# Worked problems in antibody Fv design against a Sulfurtransferase TusA family protein

Target, a Sulfurtransferase TusA family protein from Actinomycetes: MADVVIDCLGEFCPMPVIKLNKAVEKAAPGTTIEILSDDEGSKVDIPVWCRMRGQELVSQEARDGGWAFVVKVA

Starting antibody Fv (HC is the heavy chain variable domain, LC the light; each is numbered sequentially): VH: EVQLVESGGGLVQPGGSLRLSCAASGFTLINDLMSWVRQAPGKGLEWVASIYPKRQTSDYADSVKGRFTISADTSKNTAYLQMNSLRAEDTAVYYCARFDIFIDALDLWGQGTLVTVSS VL: DIQMTQSPSSLSASVGDRVTITCRASQDIDDFLAWYQQKPGKAPKLLIYSADKLQSGVPSRFSGSGSGTDFTLTISSLQPEDFATYYCQQDYSQRFTFGQGTKVEIK

A model of the two together, with the target as the first chain:
Amino acid sequence: MADVVIDCLGEFCPMPVIKLNKAVEKAAPGTTIEILSDDEGSKVDIPVWCRMRGQELVSQEARDGGWAFVVKVA
Amino acid sequence: EVQLVESGGGLVQPGGSLRLSCAASGFTLINDLMSWVRQAPGKGLEWVASIYPKRQTSDYADSVKGRFTISADTSKNTAYLQMNSLRAEDTAVYYCARFDIFIDALDLWGQGTLVTVSS
Amino acid sequence: DIQMTQSPSSLSASVGDRVTITCRASQDIDDFLAWYQQKPGKAPKLLIYSADKLQSGVPSRFSGSGSGTDFTLTISSLQPEDFATYYCQQDYSQRFTFGQGTKVEIK
């Protein structure tokens, strides 16, 4: 169960990354953030953003109409 | 030295077409969202369209969907707005603007180009 | 789409006055709000991003506050060069929307 959920269904890049970045900036280390996206670009951009920013991508699960990415704040 | 320069505006009859260009210099536009925002005479700002050149994804205001097409040519560092089936209510100054994804705002604007749709 | 309503539509104030402009969103937009200044015949200029963050080069008399649905732009001591129209804009959605603008006139 993630501590924060960001619903980006229906939005294209770069919106999911922008919202993820803002949520991480506000969160304490150890916070889990789930971001929901149905944009194909997010499958590349979210993992890349996590690597660039030193954040842990805990999981990436397919769901009806998109994907759920769980990020743990470092 | 970072700037955007619009061109292609002019006078056109209803039903006509124009293509606007937005040339970027001092930065490469591939990693930013590029937007067109228009302002009719004496009126406020209206978002028209945006493109994310990295993914070639775009969205449009309902008032222009189906008539306008936004595109970007990263090799020319230029964004475009193809405007078809123009109407009198499309008369406006058209600005291109960069949406910087890290500051989360339209931080760089061109000078604008005037489009007049009149018989 | 998310509607942005500014208040007032215009105001007139003296140099040195504290000026407050408000912006209301039709839904919660967190802090995804920017403020722009536009002088006659010129392109808009970014003042405030993320509701309360001052853009580089913008005088410190400008400040922003708010989150959720209600936002405020404040000019702490109005200067003659602040004659302009001010717009709020949400980017919570990729379908950006602007407030209708607030015209500030200097007496």

Every structure and every outcome below is computed by a structure prediction model; no assay has measured any of this binding.

1. Problem: The template is the starting Fv. A candidate carries two mutations in CDR-H3, HC p.Phe99His and HC p.Ile101Leu. How does it compare? Solution: It performs about level with the template in silico, so the template stays. HC Phe99 rests against the target's Ile18, and His99 keeps only a slight contact there. HC Leu101 holds the same two target neighbours as Ile101, Pro14 and Ile18. Leucine and isoleucine are similar in size and greasiness, which probably explains why that swap changes so little.

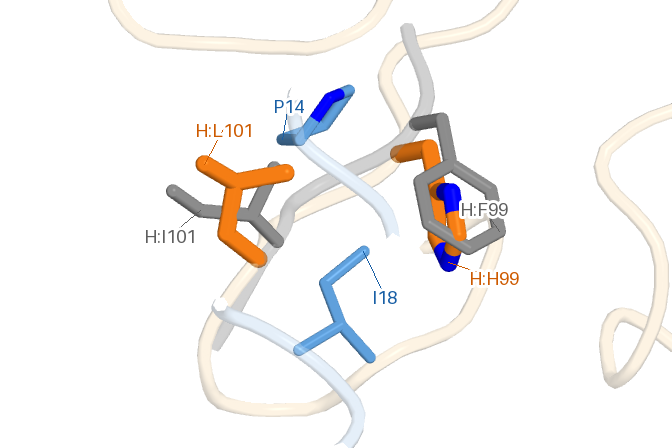
HC p.Ile101Leu and HC p.Phe99His near target Pro14 and Ile18, with the old side chains gray, the new ones orange and the target's residues blue. Dashes in these pictures mark polar contacts in a single prediction; the text goes by what most predictions agree on, which may be fewer bonds.

2. Problem: The template is still the starting Fv. Two CDR-H3 aromatics are replaced, through HC p.Phe99Leu and HC p.Phe102Gly. Does the loop lose or gain by it? Solution: The candidate outperforms the template in silico and becomes the new template. This is not obvious from the contacts: Leu99 touches target Ile18 only lightly, and Gly102 gives up the packing of Phe102 against target Arg53, leaving faint contact with Asn21 and Glu25. Elsewhere, HC Leu33 now also reaches target Pro14. The two mutations come together, so neither can claim the gain.

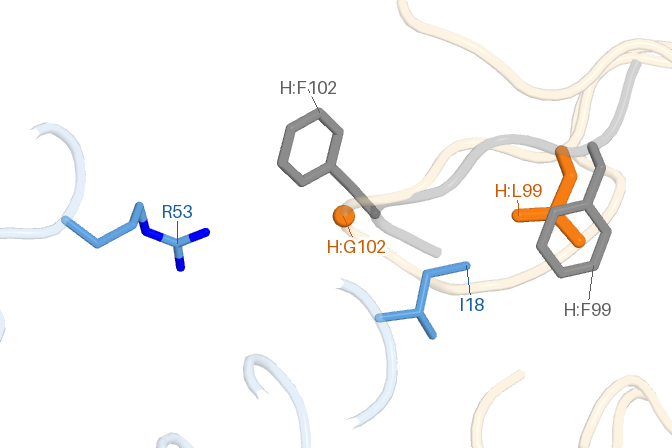
HC p.Phe102Gly and HC p.Phe99Leu near target Ile18 and Arg53.

3. Problem: On the new template, with Leu99 and Gly102 in HC, two acidic residues become neutral: HC p.Asp104Ser in CDR-H3 and LC p.Asp31Gln in CDR-L1. What does the loss of charge do? Solution: The candidate underperforms in silico, and the template stays. HC Asp104 forms a salt bridge with target Lys22 and also lies against Ile18; Ser104 grazes both. LC Asp31 bridges target Lys22 and Lys26 and adds a backbone hydrogen bond to Lys22, whereas Gln31 has no lasting contact. The likely reason is that neutral side chains cannot pair with the lysines' positive charge, though the pair does not show which loss matters more.

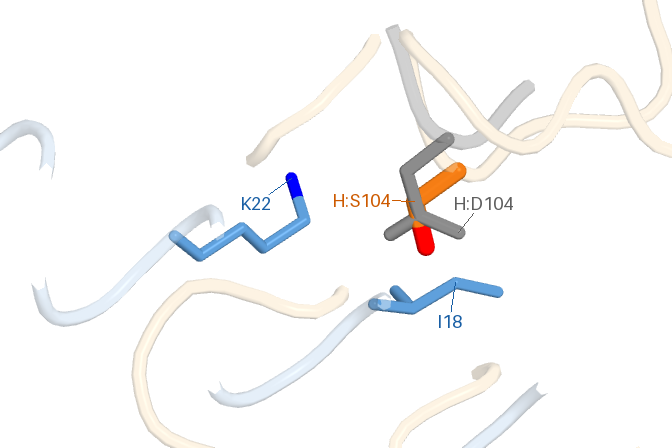
HC p.Asp104Ser near target Ile18 and Lys22.

4. Problem: Against the same template, HC p.Asp59Glu lengthens an acid in CDR-H2 and HC p.Ile101Val trims a side chain in CDR-H3. Do such conservative changes register? Solution: The modelled interaction is essentially unchanged, and the template stays. HC Asp59 sits against target Phe12, a contact Glu59 does not keep. HC Val101 still covers target Pro14 and Ile18, as expected of a slightly smaller greasy residue. LC Gln94 also loses its contact with target Met15, with no visible penalty overall.

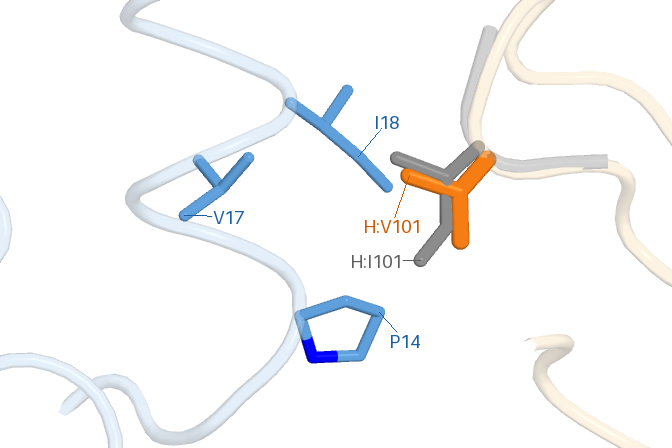
HC p.Ile101Val near target Pro14, Val17 and Ile18.

5. Problem: The next candidate reverses a charge in CDR-H2 with HC p.Asp59Lys and puts a greasy residue in CDR-L2 with LC p.Ser50Ile. How well does the template's interface tolerate this? Solution: Poorly: the candidate underperforms by a wide margin in silico, and the template stays. HC Lys59 still lies against target Phe12. LC Ser50, however, hydrogen-bonds to target Lys22, while Ile50 merely leans on it, and the backbone hydrogen bond from LC Asp31 to Lys22 also disappears. An isoleucine side chain cannot hydrogen-bond, which may account for part of the drop; the share due to Lys59 is unknown.

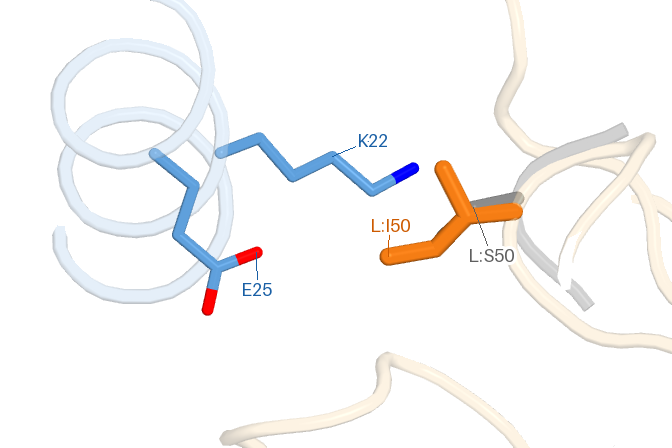
LC p.Ser50Ile near target Lys22 and Glu25.

6. Problem: Two CDR-H2 mutations are tried on the same template: HC p.Tyr52Phe, which removes a hydroxyl, and HC p.Ser58Asn, which enlarges a small polar residue. Is either feature needed? Solution: Apparently not, since the candidate matches the template in silico, which therefore stays. Phe52 keeps Tyr52's contacts with target Cys13 and Pro14, and residue 58 only brushes target Phe12 before and after. The aromatic ring is probably what counts at HC 52, as both versions share it.

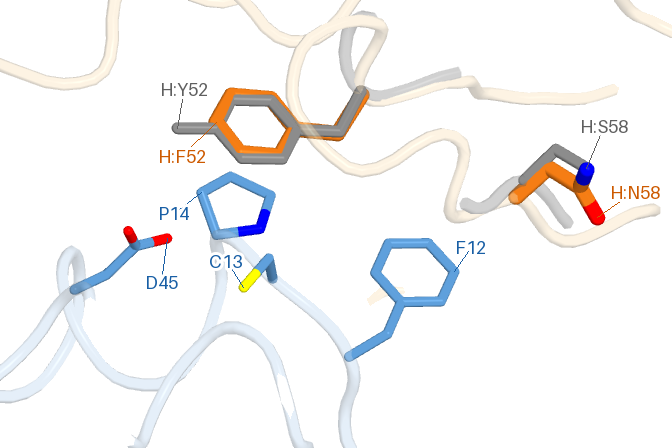
HC p.Tyr52Phe and HC p.Ser58Asn near target Phe12, Cys13, Pro14 and Asp45.

7. Problem: In CDR-H2, HC p.Arg55Asp turns a positive charge negative while HC p.Ser58Arg adds a positive one. Can the charges trade places? Solution: The modelled interaction gets weaker, and the template stays. HC Arg55 contacts target Cys13 and Gly41 and forms a salt bridge with Asp45. Asp55 loses all of this and lies near target Asp39, another negative charge. Arg58 stays as marginal against target Phe12 as Ser58 was, and LC Gln94 loses its hydrogen bond to the Phe12 backbone. Repulsion between acids is a plausible cause, though the mutations were not separated.

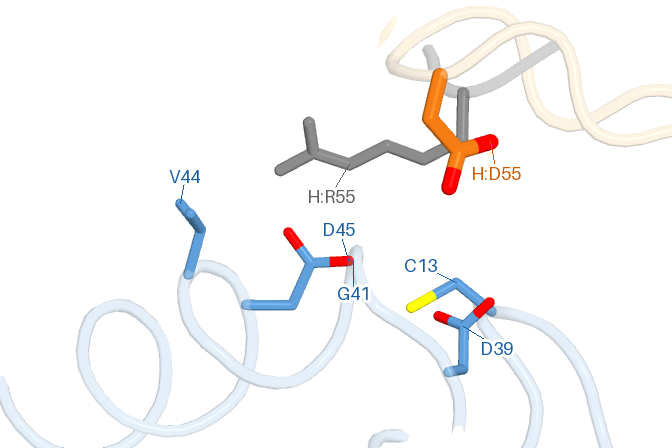
HC p.Arg55Asp near target Cys13, Asp39, Gly41, Val44 and Asp45.

8. Problem: Tyrosine now replaces a polar residue in each chain, through HC p.Lys54Tyr in CDR-H2 and LC p.Gln94Tyr in CDR-L3. Does added aromatic surface compensate? Solution: No, the candidate falls far below the template in silico, and the template stays. HC Lys54 has a salt bridge with target Asp45, which Tyr54 only skims. LC Gln94 hydrogen-bonds to the Phe12 backbone and lies against Phe12 and Met15; Tyr94 meets Pro14 and Met15 instead, without that bond. An uncharged tyrosine cannot replace lysine's charge pairing, a likely part of the loss.

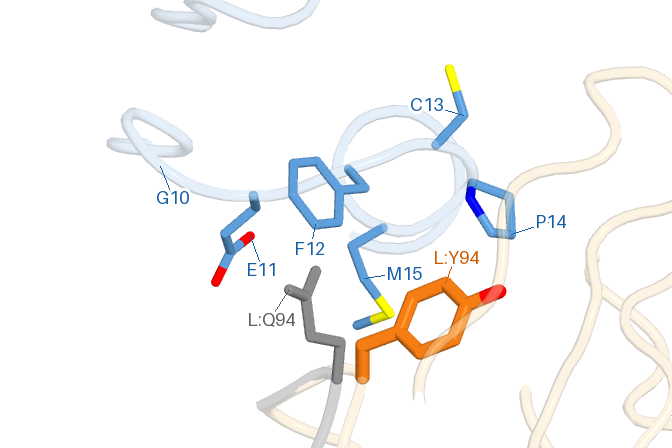
LC p.Gln94Tyr near target Gly10, Glu11, Phe12, Cys13, Pro14 and Met15.

9. Problem: The template still has Leu99 and Gly102 in HC. In CDR-H3, HC p.Ile101Asp now swaps a greasy residue for an acid, and HC p.Gly102Tyr restores an aromatic. What follows? Solution: The candidate outperforms the template in silico and replaces it. On contacts alone this is hard to explain. Asp101 keeps target Ile18 but drops Pro14, and Tyr102 has no lasting target contact. Elsewhere, HC Tyr52 gains Phe12 and LC Gln94 gains a hydrogen bond to the Gly10 backbone, while HC Arg55 loses Cys13, LC Asp31 its backbone hydrogen bond to Lys22, and Gln94 its contact with Met15. The gain belongs to the pair.

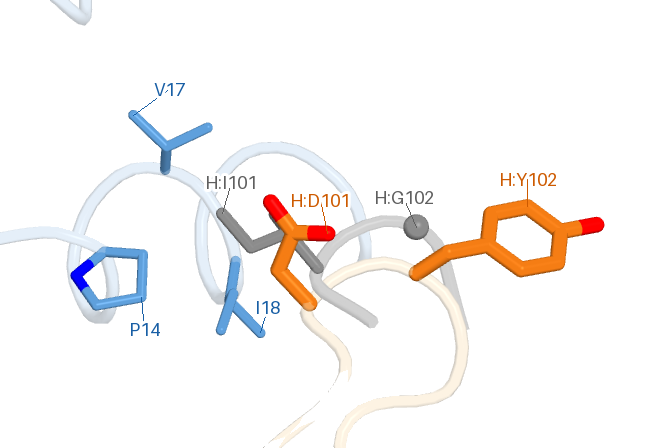
HC p.Ile101Asp and HC p.Gly102Tyr near target Pro14, Val17 and Ile18.

10. Problem: On the updated template, with Asp101 and Tyr102 in HC, HC p.Arg55Trp gives up a charge in CDR-H2 and LC p.Phe32Tyr adds a hydroxyl in CDR-L1. Is the trade worthwhile? Solution: Yes, the modelled interaction gets stronger, and the candidate becomes the template. HC Arg55 touches target Gly41 and bridges Asp45. Trp55 spreads over Cys13, Gly41, Val44 and Asp45, and hydrogen-bonds to Asp45. LC Tyr32 keeps Phe32's contacts with target Lys19 and Lys22. Tryptophan's large aromatic surface probably helps, but Tyr32 may contribute.

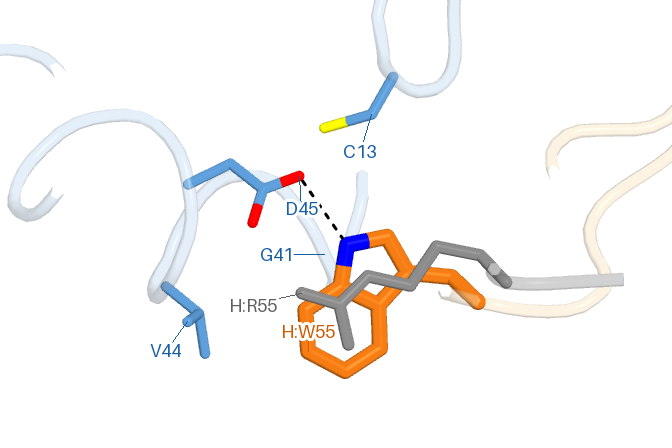
HC p.Arg55Trp near target Cys13, Gly41, Val44 and Asp45.

11. Problem: From the template with HC Trp55 and LC Tyr32, HC p.Trp55Arg returns arginine to CDR-H2, and HC p.Asp104Glu lengthens the CDR-H3 acid. Does the salt bridge make up for the lost ring? Solution: The candidate underperforms by a large margin in silico, so the template stays. Arg55 recovers its salt bridge with target Asp45 and keeps Cys13 and Gly41, but loses Val44. Glu104 shows the same contacts as Asp104, with Ile18 and Lys22. Lost aromatic surface at HC 55 is a reasonable suspect, yet an unseen cost of the longer acid cannot be excluded.

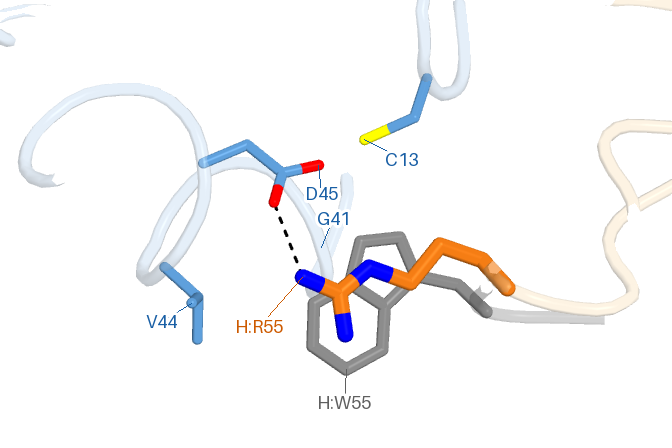
HC p.Trp55Arg near target Cys13, Gly41, Val44 and Asp45.

12. Problem: Two tyrosines change on the same template, through HC p.Tyr102Leu in CDR-H3 and LC p.Tyr92Arg in CDR-L3. Does a positive charge beside the target's lysines do harm? Solution: No net effect appears: the candidate ranks level with the template, which stays. HC Tyr102 has no lasting contact, and Leu102 only grazes target Arg53. LC Arg92 keeps the backbone hydrogen bond to target Lys19 and still lies against it, despite the matching charges. That retained contact may offset the repulsion.

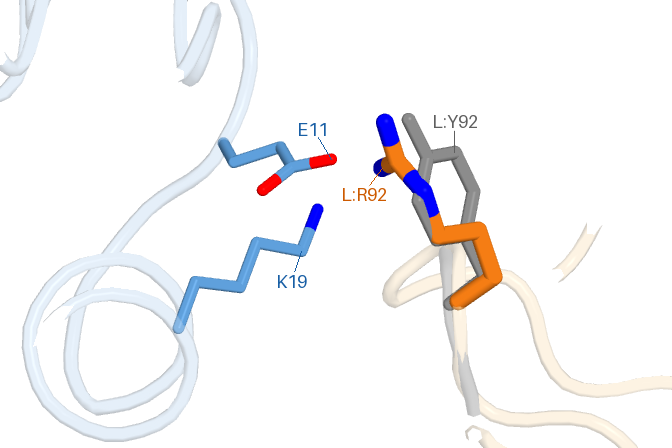
LC p.Tyr92Arg near target Glu11 and Lys19.

13. Problem: Isoleucine enters twice, as HC p.Leu33Ile in CDR-H1 and HC p.Ser50Ile in CDR-H2. Does more branched, greasy bulk suit the area around target Phe12? Solution: The modelled interaction gets much weaker, and the template stays. HC Leu33 covers target Phe12 and Pro14; Ile33 keeps only Pro14. Ile50 takes up Phe12, which Ser50 hardly meets, and LC Gln94 loses its hydrogen bond to the Phe12 backbone. The altered side-chain shapes may disturb a close fit, but the pair leaves the blame shared.

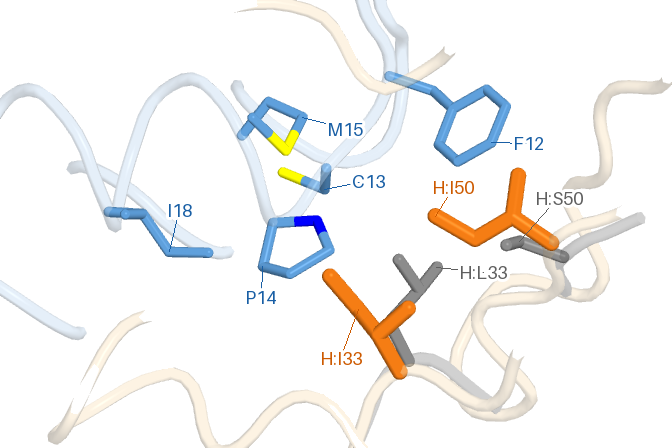
HC p.Leu33Ile and HC p.Ser50Ile near target Phe12, Cys13, Pro14, Met15 and Ile18.

14. Problem: Both chains have a serine at position 50. What happens when larger residues replace them, through HC p.Ser50Lys in CDR-H2 and LC p.Ser50Trp in CDR-L2? Solution: The candidate does far worse than the template in silico, and the template stays. HC Lys50 finds only a glancing contact with target Met15. LC Trp50 covers target Lys22 and Glu25 but loses Ser50's hydrogen bond to Lys22. HC Leu33 also comes away from Phe12, and LC Gln94 loses its bond to the Gly10 backbone. Excess size is a plausible cause, at one site or both.

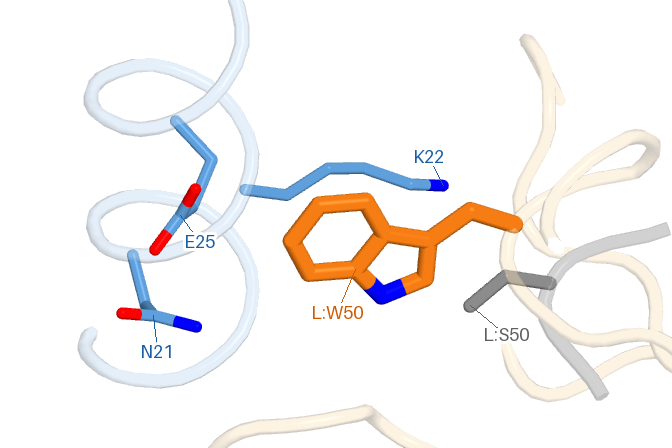
LC p.Ser50Trp near target Asn21, Lys22 and Glu25.

15. Problem: HC p.Leu33Trp puts a large aromatic in CDR-H1, and HC p.Ser58Thr adds a methyl group in CDR-H2. Does the tryptophan help here? Solution: It does not; the candidate underperforms heavily in silico, and the template stays. The listed contacts do not reveal why: Trp33 still meets target Phe12 and Pro14, and Thr58 brushes Phe12 just as Ser58 does. Tryptophan's bulk may strain the surroundings, but that is only an inference.

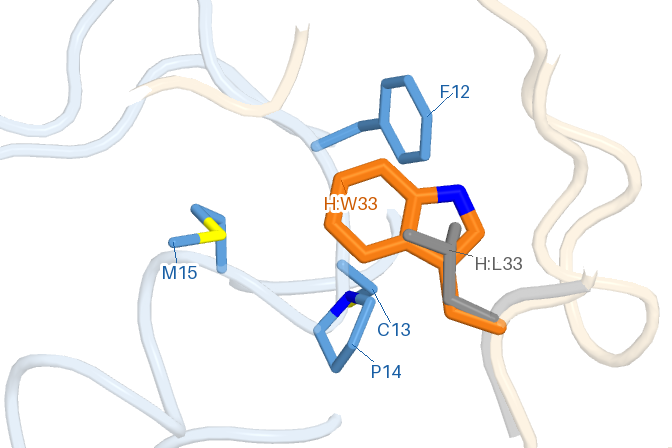
HC p.Leu33Trp near target Phe12, Cys13, Pro14 and Met15.

16. Problem: In the light chain, LC p.Asp30Glu lengthens an acid in CDR-L1 and LC p.Tyr92Gln removes a ring in CDR-L3. Are the originals essential? Solution: Seemingly not, as the candidate equals the template in silico, and the template stays. LC Asp30 has a salt bridge with target Lys26 that Glu30 does not keep. Gln92 loses Tyr92's packing against target Lys19 but retains the hydrogen bond, which comes from the backbone and so need not depend on the side chain.

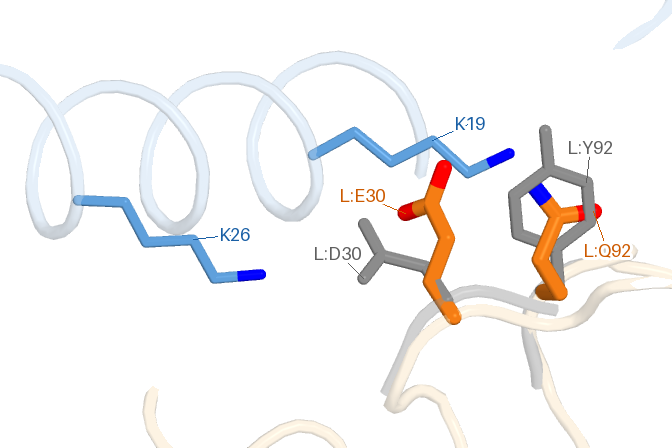
LC p.Tyr92Gln and LC p.Asp30Glu near target Lys19 and Lys26.

The overall best is the template reached in problem 10. It differs from the starting Fv by HC p.Phe99Leu, p.Ile101Asp, p.Phe102Tyr and p.Arg55Trp, and by LC p.Phe32Tyr, and it is predicted to be far better than that start.

Final design: VH: EVQLVESGGGLVQPGGSLRLSCAASGFTLINDLMSWVRQAPGKGLEWVASIYPKWQTSDYADSVKGRFTISADTSKNTAYLQMNSLRAEDTAVYYCARLDDYIDALDLWGQGTLVTVSS VL: DIQMTQSPSSLSASVGDRVTITCRASQDIDDYLAWYQQKPGKAPKLLIYSADKLQSGVPSRFSGSGSGTDFTLTISSLQPEDFATYYCQQDYSQRFTFGQGTKVEIK

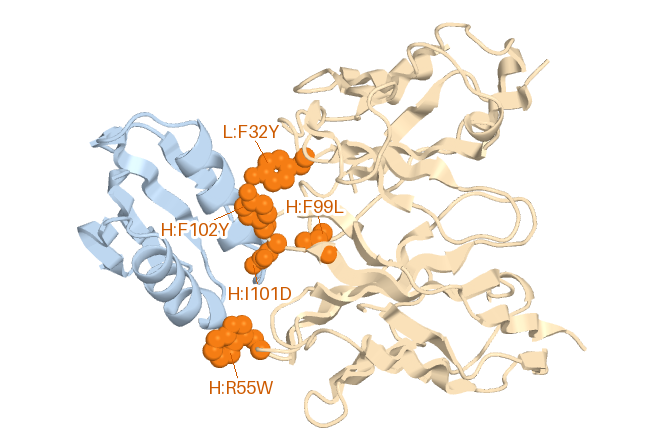
The whole final complex, with the target pale blue, the binder pale orange and the side chains that differ from the start as orange spheres.

What this target wants from a binder, as far as the predictions go, is a close greasy and aromatic fit around Phe12 to Pro14, flanked by matched charges. At HC 33 they favor leucine over isoleucine or tryptophan, and at HC 52 an aromatic ring, with or without its hydroxyl. At HC 55 they favor tryptophan over Cys13, Gly41, Val44 and Asp45; arginine appears weaker, and aspartate beside the target's acids is best avoided. Lysine at HC 54 suits Asp45.

Towards Lys22 and Lys26, the predictions favor acids at HC 104 and LC 31, though glutamate at HC 104 remains unresolved. Serine is the safer choice at position 50 of both chains: each larger replacement belongs to a candidate that drops sharply, and in LC each also loses the hydrogen bond to Lys22. Glutamine at LC 94 looks worth keeping for its bonds to the target's backbone. More freedom appears at LC 30 and LC 92, and at HC 101, where similar greasy residues rank alike and aspartate arrives with a gain. Because most mutations are tested in pairs, these preferences are leads to test one at a time.